User: How does this 63-residue minibinder sit on its target, the nascent polypeptide-associated complex protein from Candidatus Woesearchaeota?

Starting design: SMPTFAELTRGEIEAKLADGLDVKAFLERQMKKYAGDKDAMLELTRFYNSVVLWIRGARKALA

Target: MIPGMNKRQMEQAMRRLGIKQEELDAEQVVIRTADYDLVIDSPHVAKVNAMGQESYQITGDAVRVEREQPAVTIDADDIATVAAQAGVSEEEARAALEEAKGDLAAAILALQG

Predicted structure:
Amino acid sequence: MIPGMNKRQMEQAMRRLGIKQEELDAEQVVIRTADYDLVIDSPHVAKVNAMGQESYQITGDAVRVEREQPAVTIDADDIATVAAQAGVSEEEARAALEEAKGDLAAAILALQG
Amino acid sequence: SMPTFAELTRGEIEAKLADGLDVKAFLERQMKKYAGDKDAMLELTRFYNSVVLWIRGARKALA
């Protein structure tokens, strides 16, 4: 509690400025990017509306969690096709197919470019 | 409901900005006064961040 000004009075001052703040009882915040997650356990989260613009204030320690790509099933026929059409070894073809997530055309294009 | 910056005149935004800067200065003084009080600092920081975001928005609207 802020001495000399109670929480209600402070919220009223914020409202006169056009600021509305709502605390969310959040257990976890996850910010998901293409390659990793940022995970914040036991965060402090406030939803803020400032003159019609919504934002979220998040306080807490984030842990970066790397995401593994799901395994893609790549059979020997696909490897042989890519190797033959791109003129590369089967090991190179397999690596390209893994990078292309099993897409034969994308793998061949990557090896030819 | 609360008005957006688009619904206010430039003069109204400037007046509200002056008020916001006064509130920001008040909060900065309180944060110095209560720096050792963990609960007070958490509450002051929440209000301070909200006011800073608002000031940033008001200046952008006046730009």
């Amino acid at each position: 509690m802020i001495p000399g000004m109670n929480k209600r009075q402070m919220e009223q001052a914020m409202r006169r400025l056009g600021i509305k703040q709502e605390e969310l009882d959040a257990e976890q915040v996850v910010i998901r990017t293409a390659d990793y997650d940022l995970v914040i356990d036991s965060p402090h989260v406030a939803k803020v509306n400032a003159m019609g613009q919504e934002s979220y204030q998040i306080t807490g320690d984030a842990v970066r969690v790397e995401r593994e790509q799901p395994a893609v099933t790549i059979d020997a026929d696909d490897i042989a096709t890519v190797a033959a059409q791109a003129g590369v070894s089967e090991e190179e073809a397999r690596a390209a197919l893994e990078e292309a997530k099993g897409d034969l055309a994308a793998a061949i294009l990557a090896l030819q470019g | 409901s609360m008005p957006t910056f688009a619904e206010l005149t430039r003069g109204e935004i400037e007046a509200k900005l002056a008020d916001g800067l006064d509130v920001k200065a008040f909060l900065e003084r309180q944060m110095k006064k209560y720096a050792g009080d963990k609960d007070a600092m958490l509450e002051l920081t929440r209000f301070y961040n909200s006011v800073v975001l608002w000031i940033r928005g008001a200046r952008k609207a006046l730009a």

Model: It has no reliable placement on the target. Every structure and binding outcome here is computed rather than measured.

User: Would D19W/R46Q be a step backward for this binder?

Model: No, a predicted step forward, making this design the incumbent, the base for further edits. A defined pose appears. Trp19 in binder helix 1 lies against the target's helical Ala13, Arg16 and Leu17, while Gln46 in helix 2 hydrogen-bonds to target His44 and, through its backbone, Gln57. A broad ring plausibly suits that largely nonpolar patch better than aspartate, but neither edit is isolated.

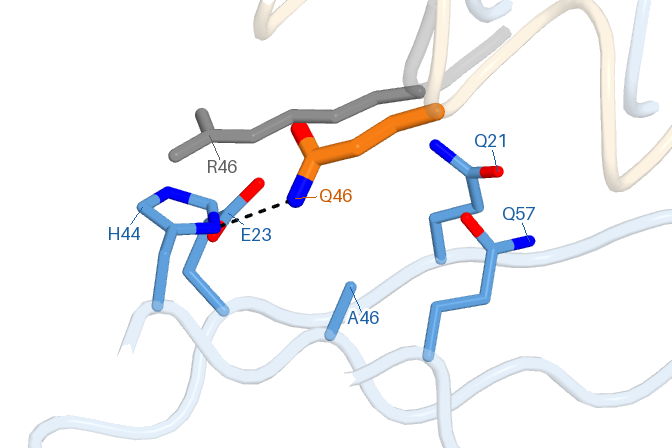
R46Q near target Gln21, Glu23, His44 and Gln57, with the old side chain gray, the new one orange and target residues blue. Each close-up shows one of several predicted models, with close polar atoms joined by dashes; the text follows the consensus of the predictions, so the two can differ.

User: Is binding enhanced by the Q30I/S50M variant?

Model: No, predicted binding is diminished, and the pose becomes uncertain. Binder Gln30 only grazes target Pro3, but Ser50 meets target Ile19 and hydrogen-bonds to Gln21 and Gln57. Methionine is bulkier and lacks the hydroxyl, so it may fit that polar site poorly.

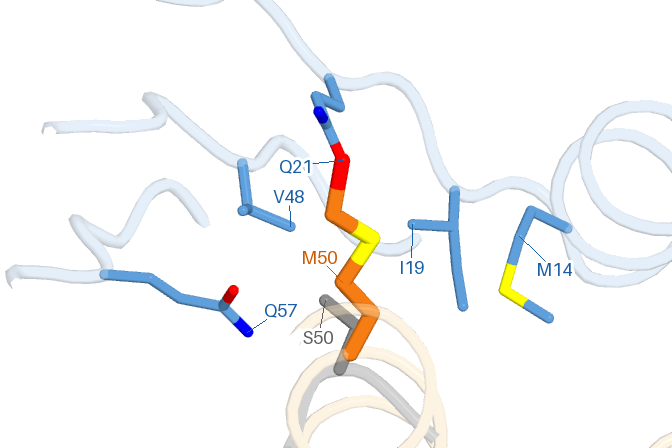
S50M near target Ile19, Gln21 and Gln57.

User: State how L27K/F47V alters the interaction.

Model: The modelled interaction is diminished, with no dependable placement. In the incumbent, Leu27 and Phe47 both cover target Met10, and the ring also reaches Ile2, Met14 and Gln21. Adding a charge while shrinking the ring probably disrupts this greasy cluster.

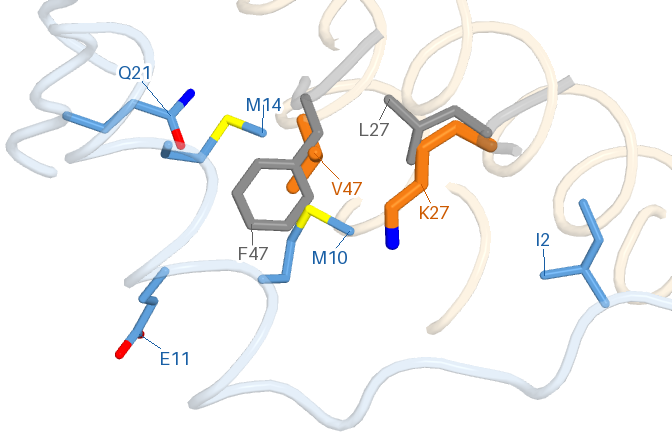
L27K/F47V near target Ile2, Met10, Met14 and Gln21.

User: Comment on whether Q30W/S50N favours or disfavours binding.

Model: It disfavours predicted binding and leaves the pose unresolved. Asparagine is polar but longer than binder Ser50, so it may miss the hydrogen bonds to target Gln21 and Gln57. The bulky tryptophan at binder position 30 could also be responsible.

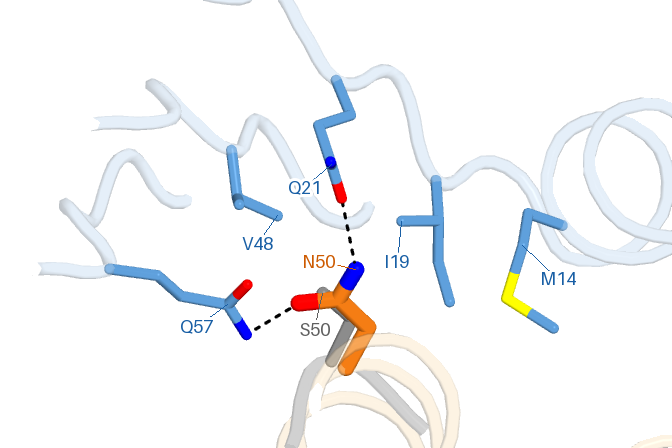
S50N near target Ile19, Gln21 and Gln57.

User: How would M2Q change the interaction?

Model: It likely wouldn't, by the prediction, so the incumbent stays. In the binder's opening loop, Met2 rests against target Gly18. Gln2 hydrogen-bonds to that glycine's backbone and contacts target Lys20 and Asn49, apparently an even trade.

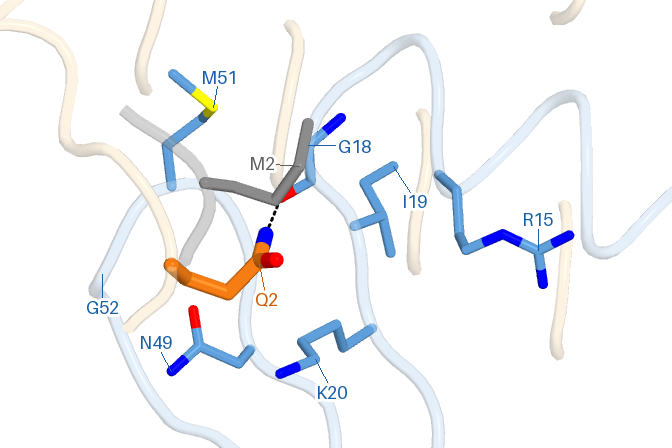
M2Q near target Gly18, Lys20 and Asn49.

User: Should I expect F47Y to leave binding intact, or change it?

Model: Expect it to stay about intact, and the edit is not kept. Binder Tyr47 meets target Ile2, Met10, Met14 and Gln21 just as phenylalanine does. Binder Trp19 gains a hydrogen bond to the backbone of target Ala13, without evident benefit.

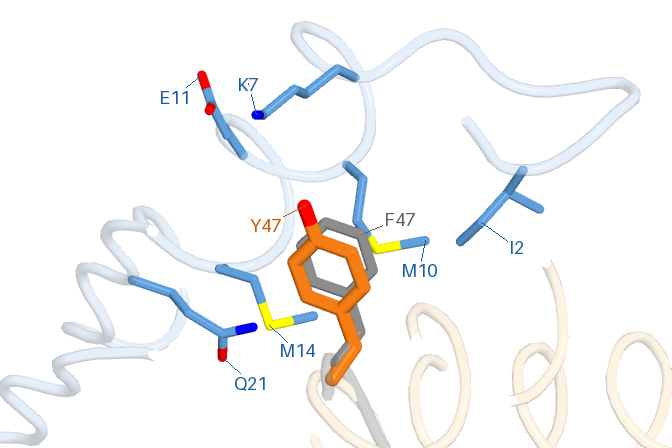
F47Y near target Ile2, Met10, Met14 and Gln21.

User: Would L27Q/E43A/N49D be a step backward?

Model: Yes, predicted binding worsens, and no clear pose remains. Binder Glu43 only brushes target Met1, Ile2 and Lys7, as binder Asn49 does target Gln57. Leu27 sits more firmly against target Met10, so making it polar is a plausible cost, though the charge changes may matter too.

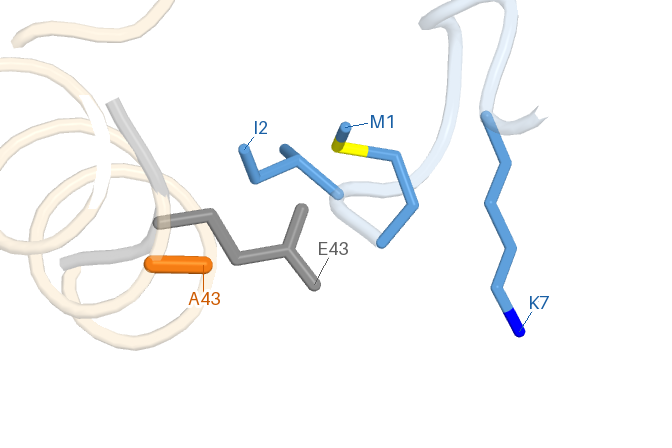
E43A near target Met1, Ile2 and Lys7.

User: Is binding enhanced by W19L/Q30F/E43K?

Model: No, it is diminished in the model, which cannot place the binder reliably. Leucine probably cannot span target Ala13, Arg16 and Leu17 as binder Trp19 does. The design also adds bulk near target Pro3 and positive charge near Lys7, so the cause is unclear.

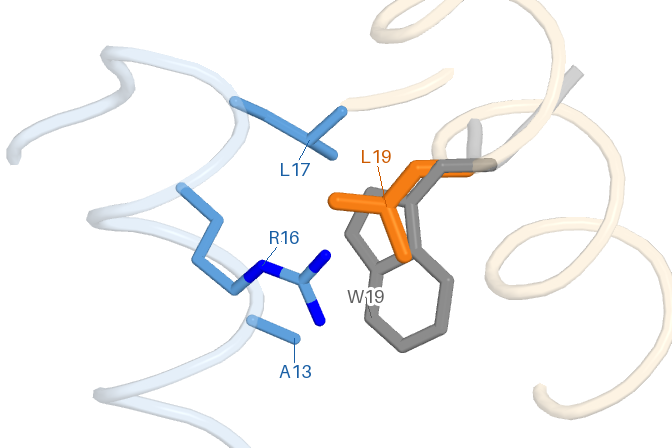
W19L near target Ala13, Arg16 and Leu17.

User: State how W54F alters the interaction.

Model: The predicted interaction is enhanced, and this design becomes the incumbent. Phe54 in binder helix 2 keeps tryptophan's contacts with target Leu17, Ile19 and Met51 but loses its hydrogen bond to the Leu17 backbone. Binder Gln46 also loses its backbone bond to target Gln57. The contacts alone don't explain the gain; perhaps a smaller, wholly nonpolar ring fits better.

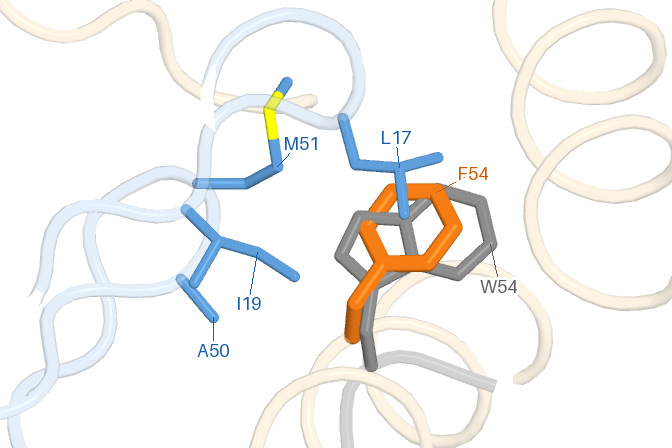
W54F near target Leu17, Ile19 and Met51.

User: Does L8I/Q46N/F54Y favour or disfavour binding?

Model: It strongly disfavours predicted binding, leaving no trustworthy pose. The incumbent's Gln46 now hydrogen-bonds to target Glu23 and lies against His44, which shorter asparagine may not reach. Binder Tyr54 brings a hydroxyl to a nonpolar patch, and Ile8 reshapes a loop contact with target Met51. Any of these could contribute.

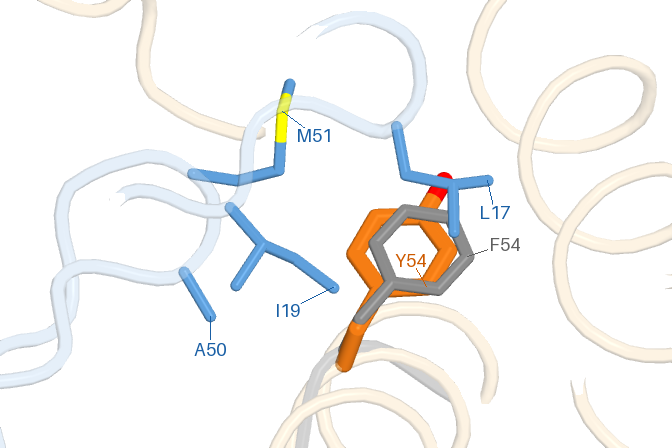
F54Y near target Leu17, Ile19 and Met51.

User: How would T4Y change the interaction?

Model: It is predicted to weaken it. Binder Thr4 only skims target Met51 and Gly52, whereas Tyr4 contacts target Gly18 and Met51 and hydrogen-bonds to the Leu17 backbone. However, binder Pro3 and Leu8 lose target Met51, and binder Met2 loses target Lys20. The ring seems to gain its contacts at its neighbours' expense.

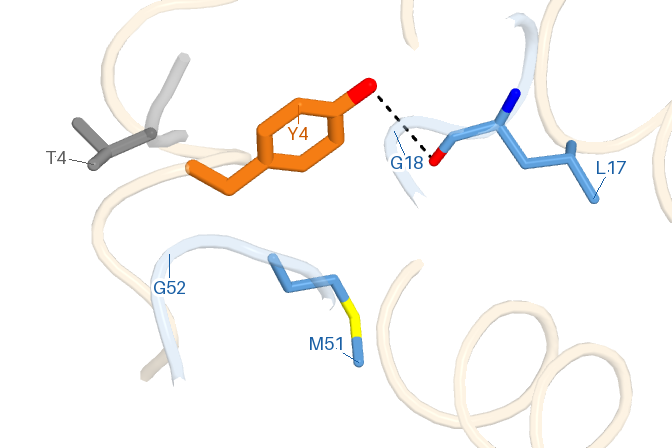
T4Y near target Leu17, Gly18 and Met51.

User: Should I expect T4I/V23L to leave binding intact, or change it?

Model: Expect a change for the worse. Both positions still make only glancing contact, binder Ile4 now with target Gly18, and binder Leu23 with target Met5, Ala13 and Leu17. Helix 2 gains contacts near the target's N-terminus, but binder Phe26 loses target Met10. Binder Pro3 and Leu8 again leave target Met51, suggesting that this grip matters.

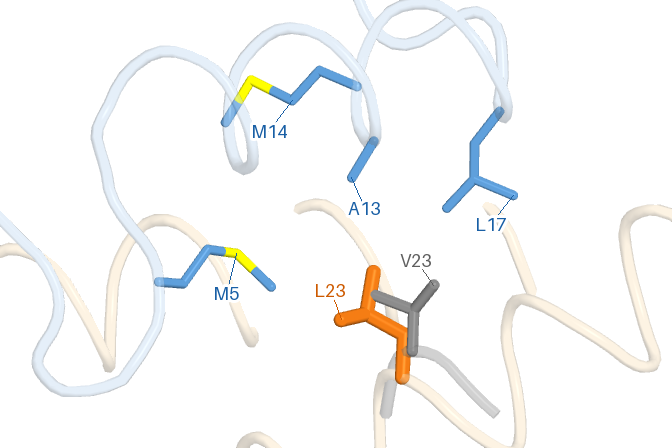
V23L near target Met5, Ala13, Met14 and Leu17.

User: Would M2Q/L53F be a step backward?

Model: No, a computed step forward, and the new incumbent. In binder helix 2, Leu53 meets only target Ala50, while Phe53 also covers the target strand at Gln53, Glu54 and Ser55. Binder Gln2 hydrogen-bonds to target Asn49 and the Gly18 backbone, and binder Thr4 settles against target Met51. Since M2Q alone is neutral on an earlier incumbent, the wider ring is the likelier contributor, though the edits may cooperate.

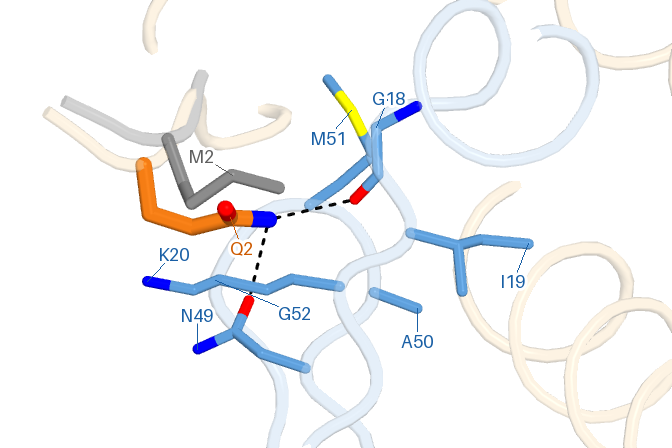
M2Q near target Gly18, Lys20 and Asn49.

User: Is binding enhanced by F26I/M31Q/F47N?

Model: Yes, predicted binding is enhanced, and all three edits enter the incumbent. Binder Asn47 gives up target Met10, keeps Met14 and now hydrogen-bonds to Gln21. Where binder Phe26 presses on target Met5 and Met10, Ile26 only grazes Pro3, Gly4 and Met5, and binder position 31 makes no lasting contact either way. The hydrogen bond, which valine could not supply, may help, but the contacts don't fully explain the gain.

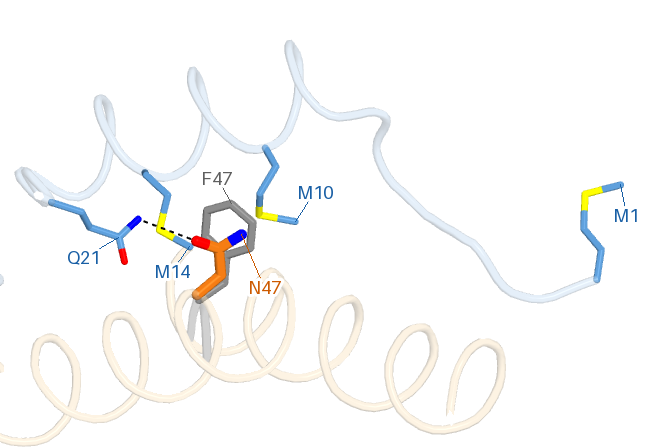
F47N near target Met10, Met14 and Gln21.

User: State how Q2R/F5L/I26K alters the interaction.

Model: The computed interaction is diminished. Binder Arg2 lacks glutamine's hydrogen bonds to target Gly18 and Asn49, and binder Pro3 loses target Met51 and its backbone bond to Gly52. Binder Leu5 preserves phenylalanine's contacts with target Met51, while Lys26 leans on target Met5. A loosened opening loop may be the cost.

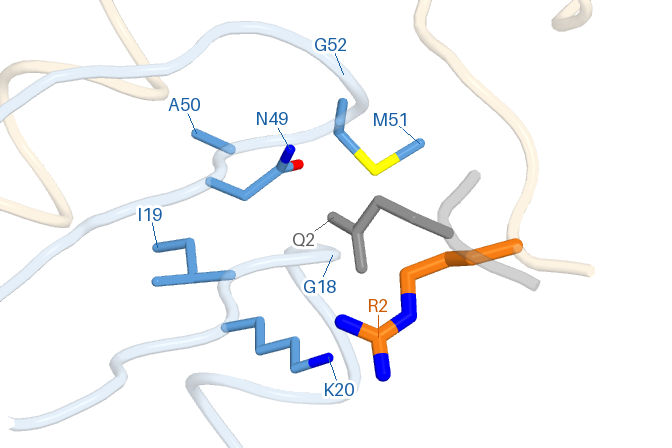
Q2R near target Gly18, Lys20 and Asn49.

User: Comment on whether F5L/K16R/R29Y favours or disfavours binding.

Model: It disfavours modelled binding. In binder helix 1, Arg16 keeps target Met51 but loses lysine's hydrogen bond to the backbone of the target's own Arg16. Binder Gln2 trades its bonds to target Gly18 and Asn49 for one to the Arg15 backbone. Binder Tyr29 newly reaches target Ile2, apparently without compensating. Leu5 again keeps its contacts, though it cannot be cleared of blame.

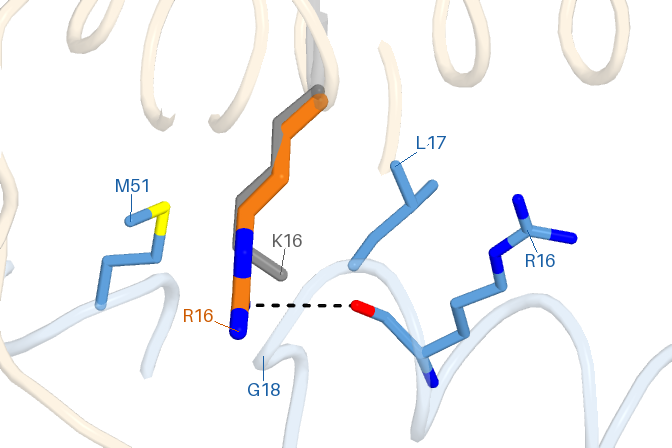
K16R near target Arg16, Leu17 and Met51.

User: How would G20I/L27E/F53N change the interaction?

Model: It would greatly weaken the predicted interaction, leaving no settled pose. Binder Glu27 puts a charge where leucine covers target Met10, and Asn53 removes the ring lying across target Ala50 and the neighbouring strand. Binder Ile20 may also crowd target Leu17, which glycine just brushes. These effects cannot be separated.

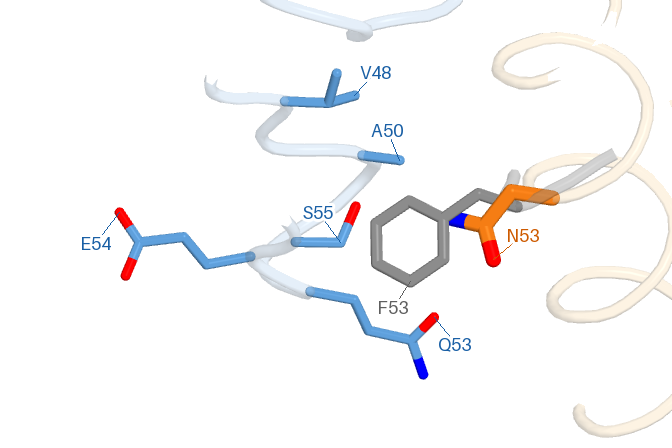
F53N near target Ala50, Gln53, Glu54 and Ser55.

User: Which design is best overall?

Model: The one carrying M2Q/D19W/F26I/M31Q/R46Q/F47N/L53F/W54F. It has a confidently modelled interface and is predicted to bind far better than the start.

Final design: SQPTFAELTRGEIEAKLAWGLDVKAILERQQKKYAGDKDAMLELTQNYNSVVFFIRGARKALA

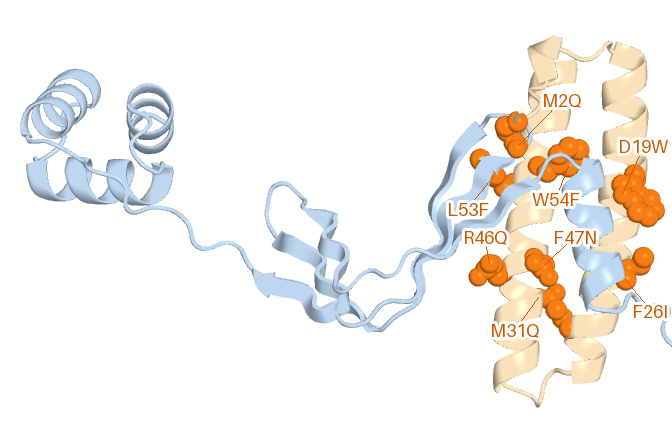
The whole final complex, with the target pale blue, the binder pale orange and side chains that differ from the start as orange spheres.

User: What does this target want from a binder?

Model: The predictions favour nonpolar cover for the target's helix: binder Trp19 over target Ala13, Arg16 and Leu17, and binder Leu27 on target Met10. They also favour phenylalanine at binder position 54, among target Leu17, Ile19 and Met51, and at 53, across the target's strands.

Polar sites appear to need partners of suitable length. Binder Gln46, Asn47 and Ser50 all hydrogen-bond to target Gln21, within a network that includes target Glu23 and Gln57. In the opening loop, binder Gln2 bonds to target Gly18 and Asn49, while binder Pro3, Thr4, Phe5 and Leu8 gather around target Met51.

The predictions argue against bulk at binder position 4, polar or charged residues at 27, larger ones at 50, smaller ones at 19, 46 or 53, and edits that loosen the opening loop. Most of these preferences are inferred from combined edits; only phenylalanine at 54 and avoiding tyrosine at 4 rest on single ones.